A phenylalanine on one of the target's helices marks the site, a patch of nonpolar side chains bordered by glutamates and an aspartate. The target is the antitoxin component of a bacterial toxin-antitoxin system, and its partner is a helical minibinder of 80 residues. Every structure and every effect on binding described here comes from computation, not experiment.

Target sequence: MTQDKLNPVHPGEILAEEFLKPMGLTPEQLASDIGVNITQLDKIIAEKEGMNADMALRLARYFGTSPRFWTGLQADYDLDVTSEYLGNRLEQEVKPRAVAAG

Starting binder: GLDEMRQKLKEWYDMGATDEDAYLLTRFIRVYERAADALEENGPDPEIEGLRDRAESKFLELLDFAVRVHLAKQAAAANQ

Here is the predicted structure of the unmutated complex.
Amino acid sequence: MTQDKLNPVHPGEILAEEFLKPMGLTPEQLASDIGVNITQLDKIIAEKEGMNADMALRLARYFGTSPRFWTGLQADYDLDVTSEYLGNRLEQEVKPRAVAAG
Amino acid sequence: GLDEMRQKLKEWYDMGATDEDAYLLTRFIRVYERAADALEENGPDPEIEGLRDRAESKFLELLDFAVRVHLAKQAAAANQ
Repeated sequence: MTQDKLNPVHPGEILAEEFLKPMGLTPEQLASDIGVNITQLDKIIAEKEGMNADMALRLARYFGTSPRFWTGLQADYDLDVTSEYLGNRLEQEVKPRAVAAG
Repeated sequence: GLDEMRQKLKEWYDMGATDEDAYLLTRFIRVYERAADALEENGPDPEIEGLRDRAESKFLELLDFAVRVHLAKQAAAANQ
């Protein structure tokens, strides 16, 4: 849909587009099958909430991935988004610790 | 590595995958490429090495699942 999500890939997009859609699964069916609150699952798919370890473990067991597939997607997303938000502030606010060579 | 991922993506296309089917796989290849280029230009960096390795892991796990779904759909179609 949106091309503005070029590099930051939210785990919710992966879940919806690469898992649910190809299998013909609804979020309601998934929530029931893995024992989670549909409202929480909907927020993740809508990219309004991050994926936690509990969800990652359930999805990994259900779909046959590693749990780190899901937690890694979330971690990389968080770093990408936060890096864009910080922009030059990171370099301005935090100086690398001087090492013995310098 | 990159050659292996590109070969696997080609094999996915040979199975009938469309550009839409390969969209996110291609994005993980691009992340791998950019990380590898940065390591070559700037030298070793554990954080960038981790990003490169995780992009490859994400690619392989996503492709594995996509292929499994595709084969299951083929088996179902053959039974109908």

From helix 3 of the binder, E61 and L62 touch that phenylalanine, target F69, while F65 lies against target F19, M23 and F63. Binder R54 and K58 form salt bridges with target D76. From helix 2, binder L24, R27 and F28 reach target I14, V9 and L73, respectively. Each trial edits the best design so far, called the reference, which at first is the starting binder.

In trial 1, the binder with R54K/F65W is predicted to be a much weaker hit than the reference. Lysine keeps the charge that R54 offers target D76 but has less reach, and tryptophan brings a larger ring to target F19, M23 and F63. The variant cannot be placed reliably on the target, so its contacts are unknown, and either edit could be responsible.

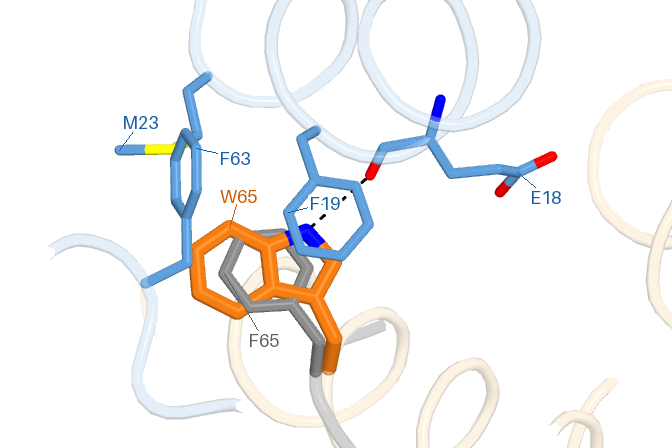
Binder edit F65W is shown with the old side chain in gray, the new one in orange, and target E18, F19, M23 and F63 in blue. In every panel, a dashed line is a polar contact in that particular model; the text follows the consensus of the predictions, so the two can differ.

Trial 2 models R27Y/L62Y, which appears to impair binding. In the reference, binder R27 hydrogen-bonds to the backbone of target L6 in a loop, and binder L62 rests against target E18 and F69. No dependable pose emerges for the variant. A rigid tyrosine may fit poorly at either position, but the effects cannot be separated.

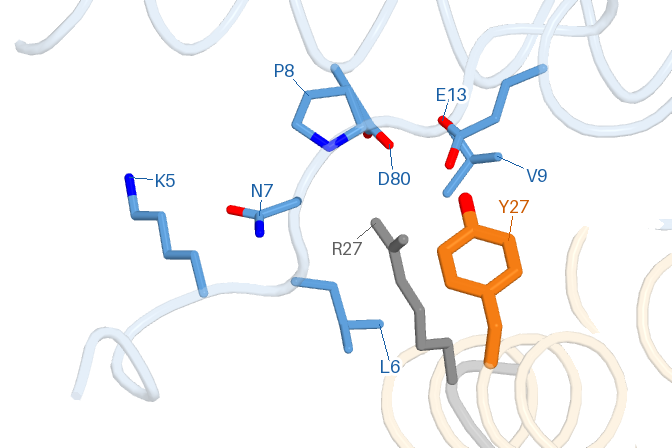
Binder edit R27Y is shown beside target L6, N7, P8 and V9.

Once E61H is introduced in trial 3, the design is expected to become a far weaker binder. Binder E61 hydrogen-bonds to both the backbone and the side chain of target S66 while lying against target F69. A carboxylate is well suited to accepting bonds from a backbone amide and a neighboring hydroxyl together. Histidine probably cannot reproduce that arrangement, although its own placement is uncertain.

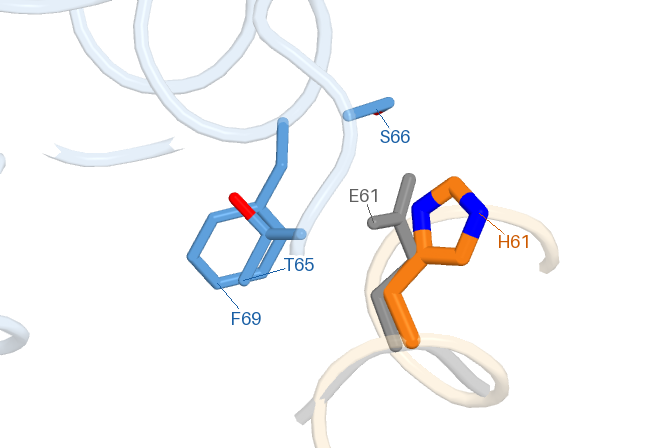
Binder edit E61H is overlaid on the reference pose near target T65, S66 and F69.

In trial 4, the predicted affinity conferred by E61G trails that of the reference. Glycine removes the side chain that engages target S66 and F69, and its flexibility may also loosen binder helix 3. Both explanations are inferences, since the model settles on no clear binding mode.

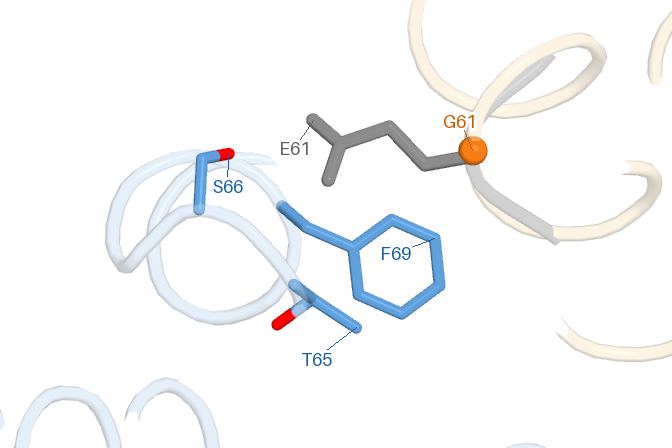
Binder edit E61G is superimposed on the reference pose beside target T65, S66 and F69.

What R54Y/L62R does to computed binding in trial 5 is weaken it greatly. The first edit removes the charge that pairs with target D76, and the second puts a charge where leucine meets the ring of target F69. Target E18 is nearby as a possible partner for the arginine, but there is no trustworthy pose to show such a pairing or to assign the loss to either edit.

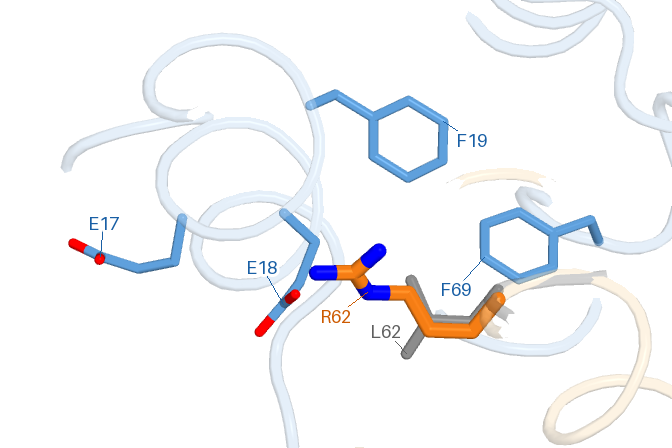
Binder edit L62R is laid onto the reference pose among target E17, E18, F19 and F69.

The binder with E61L, in trial 6, is a weaker predicted hit than the reference. Leucine favors helices and could in principle touch target F69, but its side chain cannot hydrogen-bond to target S66. Although the new contacts are unresolved, the result suggests that nonpolar bulk does not replace the polar end of glutamate.

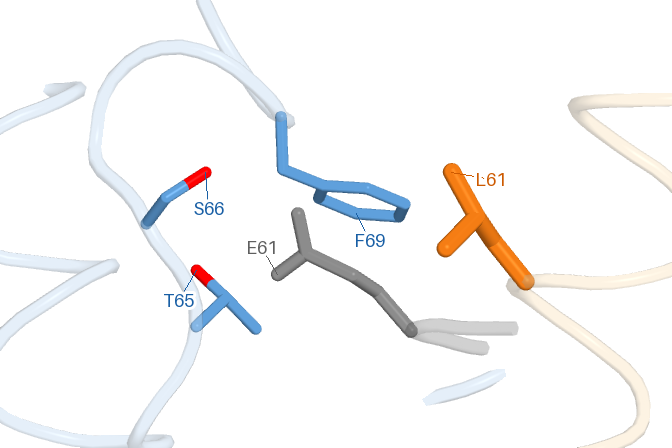
Binder edit E61L is shown with target T65, S66 and F69.

What is modeled in trial 7 is L62Q, and it appears to impair binding. Glutamine is near leucine in size, but it presents a polar amide where leucine lies against target E18 and F69. The variant's position on the target is uncertain. Because this edit stands alone, it is the clearest sign that binder position 62 prefers a nonpolar side chain.

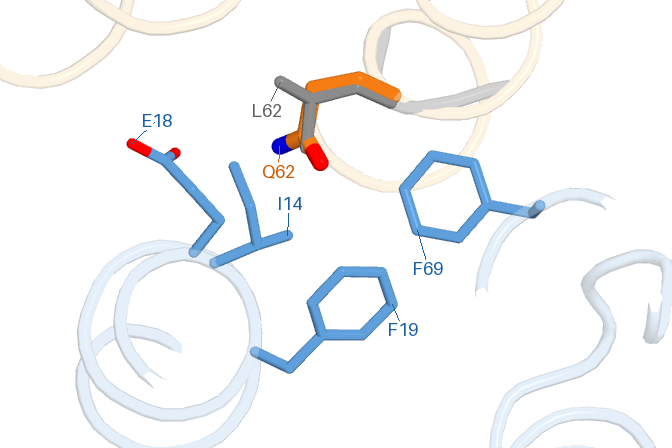
Binder edit L62Q is overlaid on the reference pose with target I14, E18, F19 and F69.

With L24E/F28S introduced in trial 8, the design becomes a weaker binder in the model. Binder L24 normally touches target I14 and E18, and binder F28 covers target L73. Glutamate may be repelled by target E18, while serine may leave that leucine exposed. With paired edits and no reliable pose, either explanation remains open.

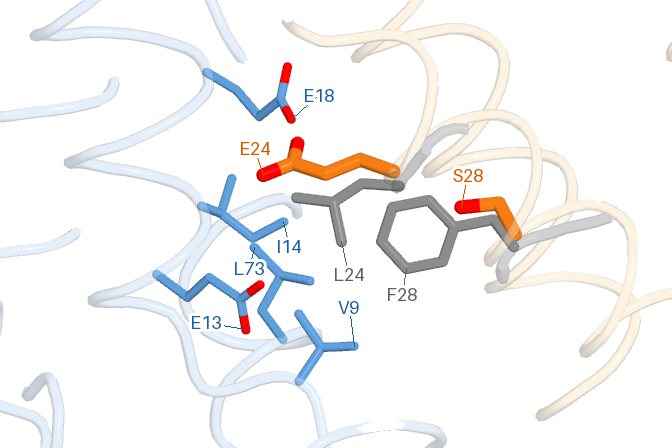
Binder edits L24E/F28S are laid onto the reference pose near target E13, I14, E18 and L73.

In trial 9, the affinity computed for D21E/F65Y falls far below that of the reference. Binder D21 only grazes target E18, whereas binder F65 sits among target F19, M23 and F63. Burying a tyrosine hydroxyl in that nonpolar cluster is a plausible cost, but the edit is not tested alone and the resulting complex is poorly defined.

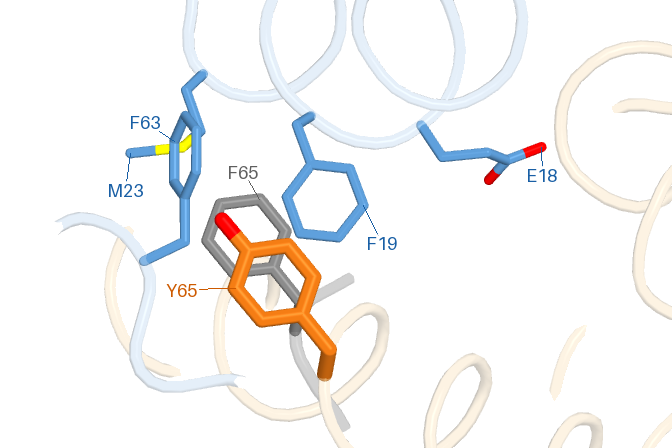
Binder edit F65Y is shown among target E18, F19, M23 and F63.

What R27F/V69W does to predicted binding in trial 10 is leave it about as it is. Binder F27 keeps contact with target V9 but gives up arginine's hydrogen bond and packing at target L6. Binder W69 lies against target P22 and M23 and bonds to the P22 backbone, while binder K73 loses its own bond there. Binder R34 and L62 gain contact with target L6 and F19, respectively. Gains and losses may cancel, and neither edit is carried forward.

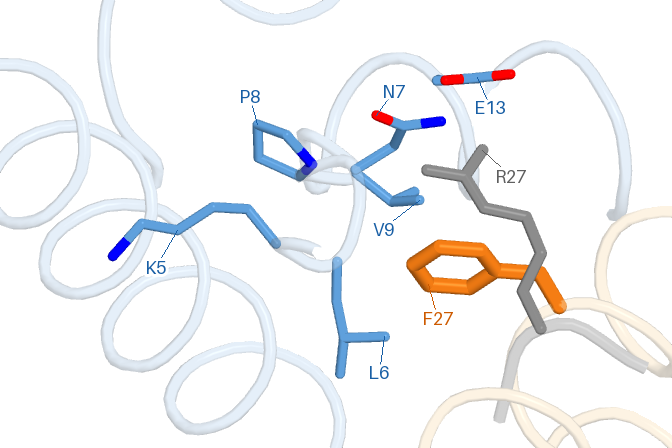
Binder edit R27F is shown alongside target L6, N7, P8 and V9.

In trial 11, the binder with R54Y/E61M is expected to be a much weaker hit than the reference. Tyrosine cannot form the salt bridge to target D76, and methionine is a poor substitute for the carboxylate at target S66. The model offers no firm pose. The outcome agrees with the other replacements of binder E61, though the share due to R54Y is unknown.

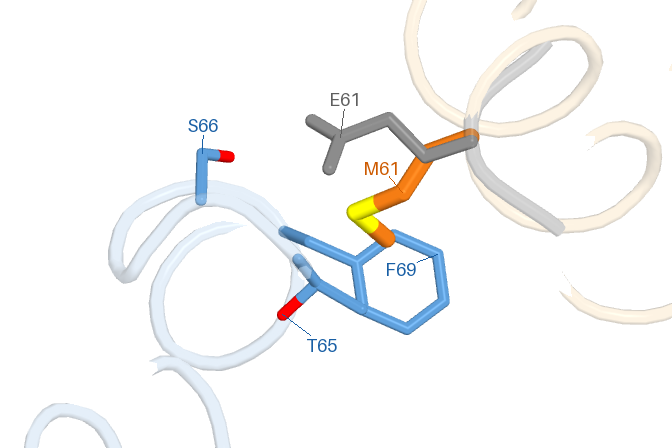
Binder edit E61M is superimposed on the reference pose near target T65, S66 and F69.

Trial 12 models F65I/R68V, and the pair appears to impair binding severely. Both original residues engage target F63, binder F65 through packing and binder R68 through a hydrogen bond to its backbone. The replacements are shorter and branched at the beta carbon, which could cost both reach and helix stability. Where they would sit remains unclear.

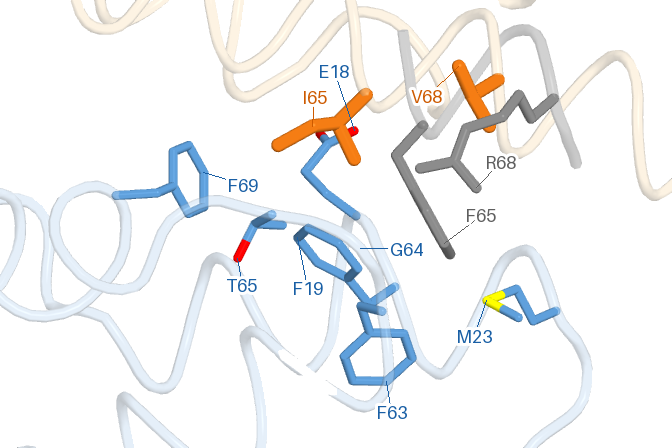
Binder edits F65I/R68V are shown with target F19, M23, F63 and G64.

Once E61Y is introduced in trial 13, the design is predicted to bind far more weakly. Tyrosine can hydrogen-bond, but its hydroxyl lies at the end of a bulky ring and may miss target S66. No reliable pose confirms this. Among the single edits at binder position 61, histidine and tyrosine cost more than glycine and leucine, suggesting that a ring adds a poor fit to the loss of the carboxylate.

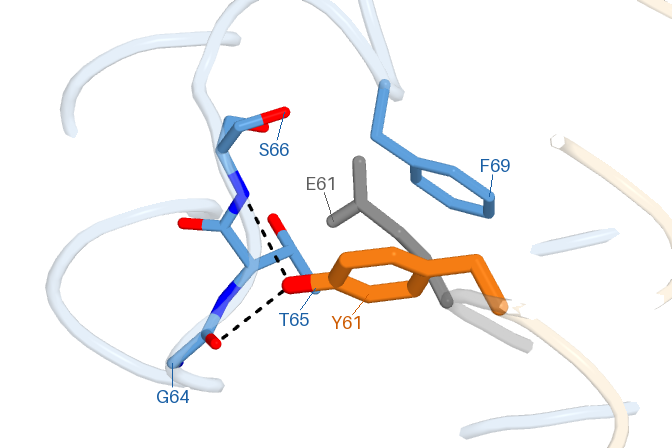
Binder edit E61Y is shown beside target G64, T65, S66 and F69.

In trial 14, the predicted affinity conferred by L24H far exceeds that of the reference. Histidine preserves leucine's packing against target I14 and E18, extends it to target E13, and hydrogen-bonds to both glutamates. The likely advantage is that imidazole suits a mixed surface, offering a flat face to nonpolar atoms and ring nitrogens to carboxylates. The L24H design becomes the reference.

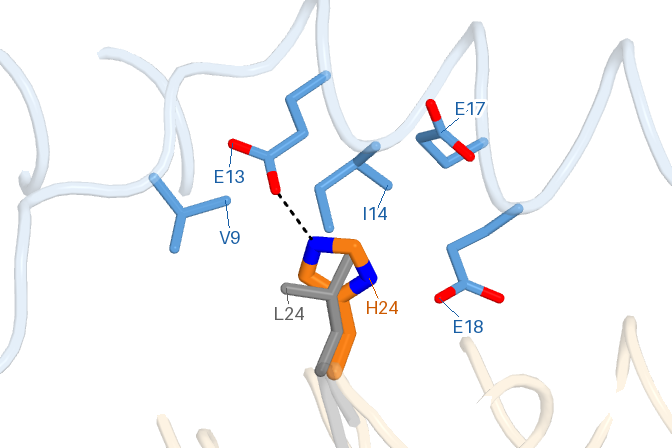
Binder edit L24H is shown among target E13, I14, E17 and E18.

What R34Q/K58Y does to modeled binding in trial 15 is strengthen it. Binder K58 touches target L73 and forms a salt bridge with target D76. Tyrosine replaces that bridge with a hydrogen bond, lies across target F69, G72 and L73, and bonds to the backbone of G72 and L73. Binder Q34 keeps arginine's bond to the backbone of target D4 but loses contact with target L6, and binder R68 loses a bond to the backbone of target G64. The contacts point toward the tyrosine, but the trial does not isolate it. Both edits join L24H in the reference.

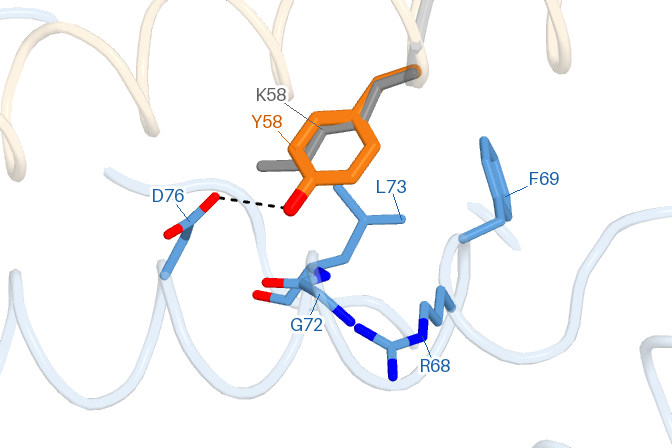
Binder edit K58Y is shown against target F69, G72, L73 and D76.

The binder with K73W, in trial 16, is a predicted hit comparable to the reference. Tryptophan retains the hydrogen bond to the backbone of target P22, though not lysine's packing against that residue. This position seems tolerant, with the larger ring finding nothing further to touch. The reference keeps K73.

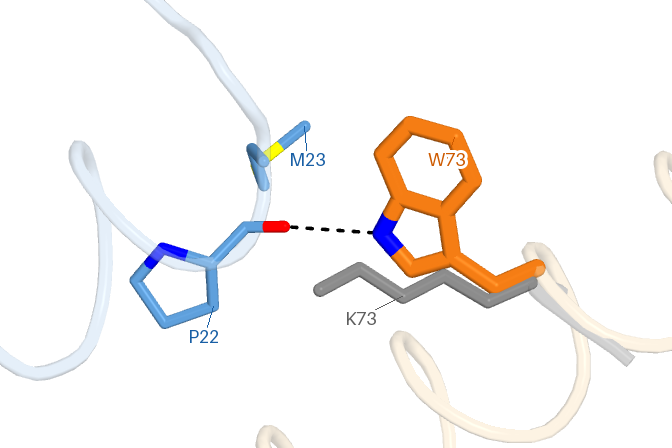
Binder edit K73W is shown next to target P22 and M23.

What is modeled in trial 17 is Y58L/R68M, and it appears to impair binding. Binder L58 still touches target F69 and L73 but lacks tyrosine's hydrogen bonds to target G72, L73 and D76. Binder M68 merely brushes target F63, without arginine's backbone bond. Binder R54 gains packing against target D76, apparently too little to offset polar losses at one or both edited positions. Neither edit is kept.

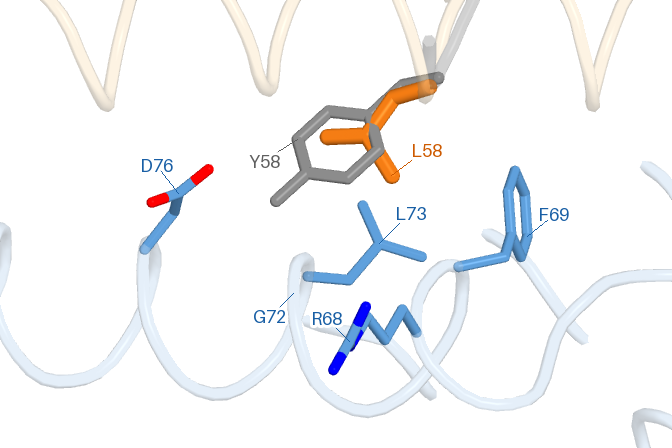
Binder edit Y58L is shown with target F69, G72, L73 and D76.

Once H24N/Y58N is introduced in trial 18, the design becomes a far weaker binder by prediction. Binder N24 still touches target I14 and bonds to target E18 but no longer reaches target E13. Binder N58 scarcely meets target F69 and L73. New contacts from binder R27, F28 and R54 to target E13, V9 and D76, respectively, do not make up the difference. Asparagine is polar but probably too small at one or both positions, and the reference stands.

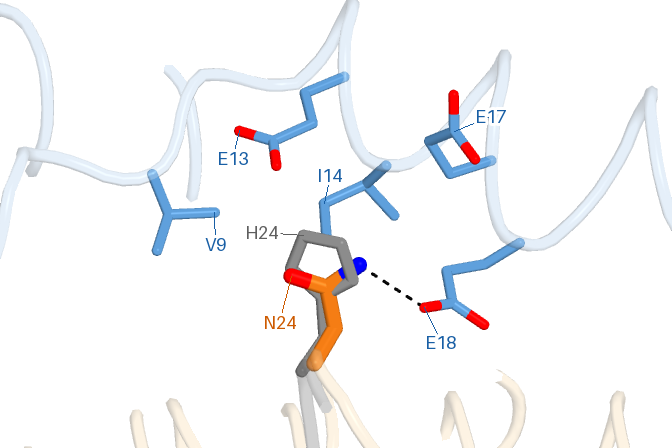
Binder edit H24N is shown near target E13, I14, E17 and E18.

The highest-ranked design of the series carries L24H/R34Q/K58Y. Its interface is modeled with confidence, and its predicted binding is far better than that of the starting binder.

Final binder: GLDEMRQKLKEWYDMGATDEDAYHLTRFIRVYEQAADALEENGPDPEIEGLRDRAESYFLELLDFAVRVHLAKQAAAANQ

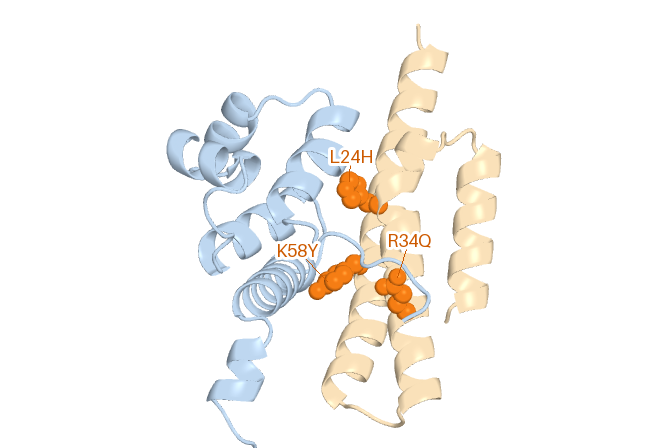
The whole final complex is shown with the target in pale blue, the binder in pale orange, and binder H24, Q34 and Y58 as orange spheres.

Against this target, the predictions favor rings that both pack and hydrogen-bond where acidic and nonpolar residues meet. Histidine at binder position 24 serves target E13, I14 and E18, and it is the only gain traced to a single edit. Tyrosine at binder position 58 spans the target helix from F69 to D76, although its support comes from paired edits. Variants with smaller side chains at position 58 in place of that tyrosine rank lower.

The predictions also favor glutamate at binder position 61 for target S66 and leucine at position 62 for target F69. With less certainty, since they are changed only in pairs, they favor keeping binder F65 in the target's F19, M23 and F63 cluster, binder F28 on target L73, and binder R54 and R68 for target D76 and the F63 backbone. Binder positions 27, 34, 69 and 73 appear more forgiving. The changes to avoid are replacing binder E61, especially with a ring, and making position 62 polar, and probably also altering the ring at position 65 or pointing an acid from position 24 toward the target's glutamates.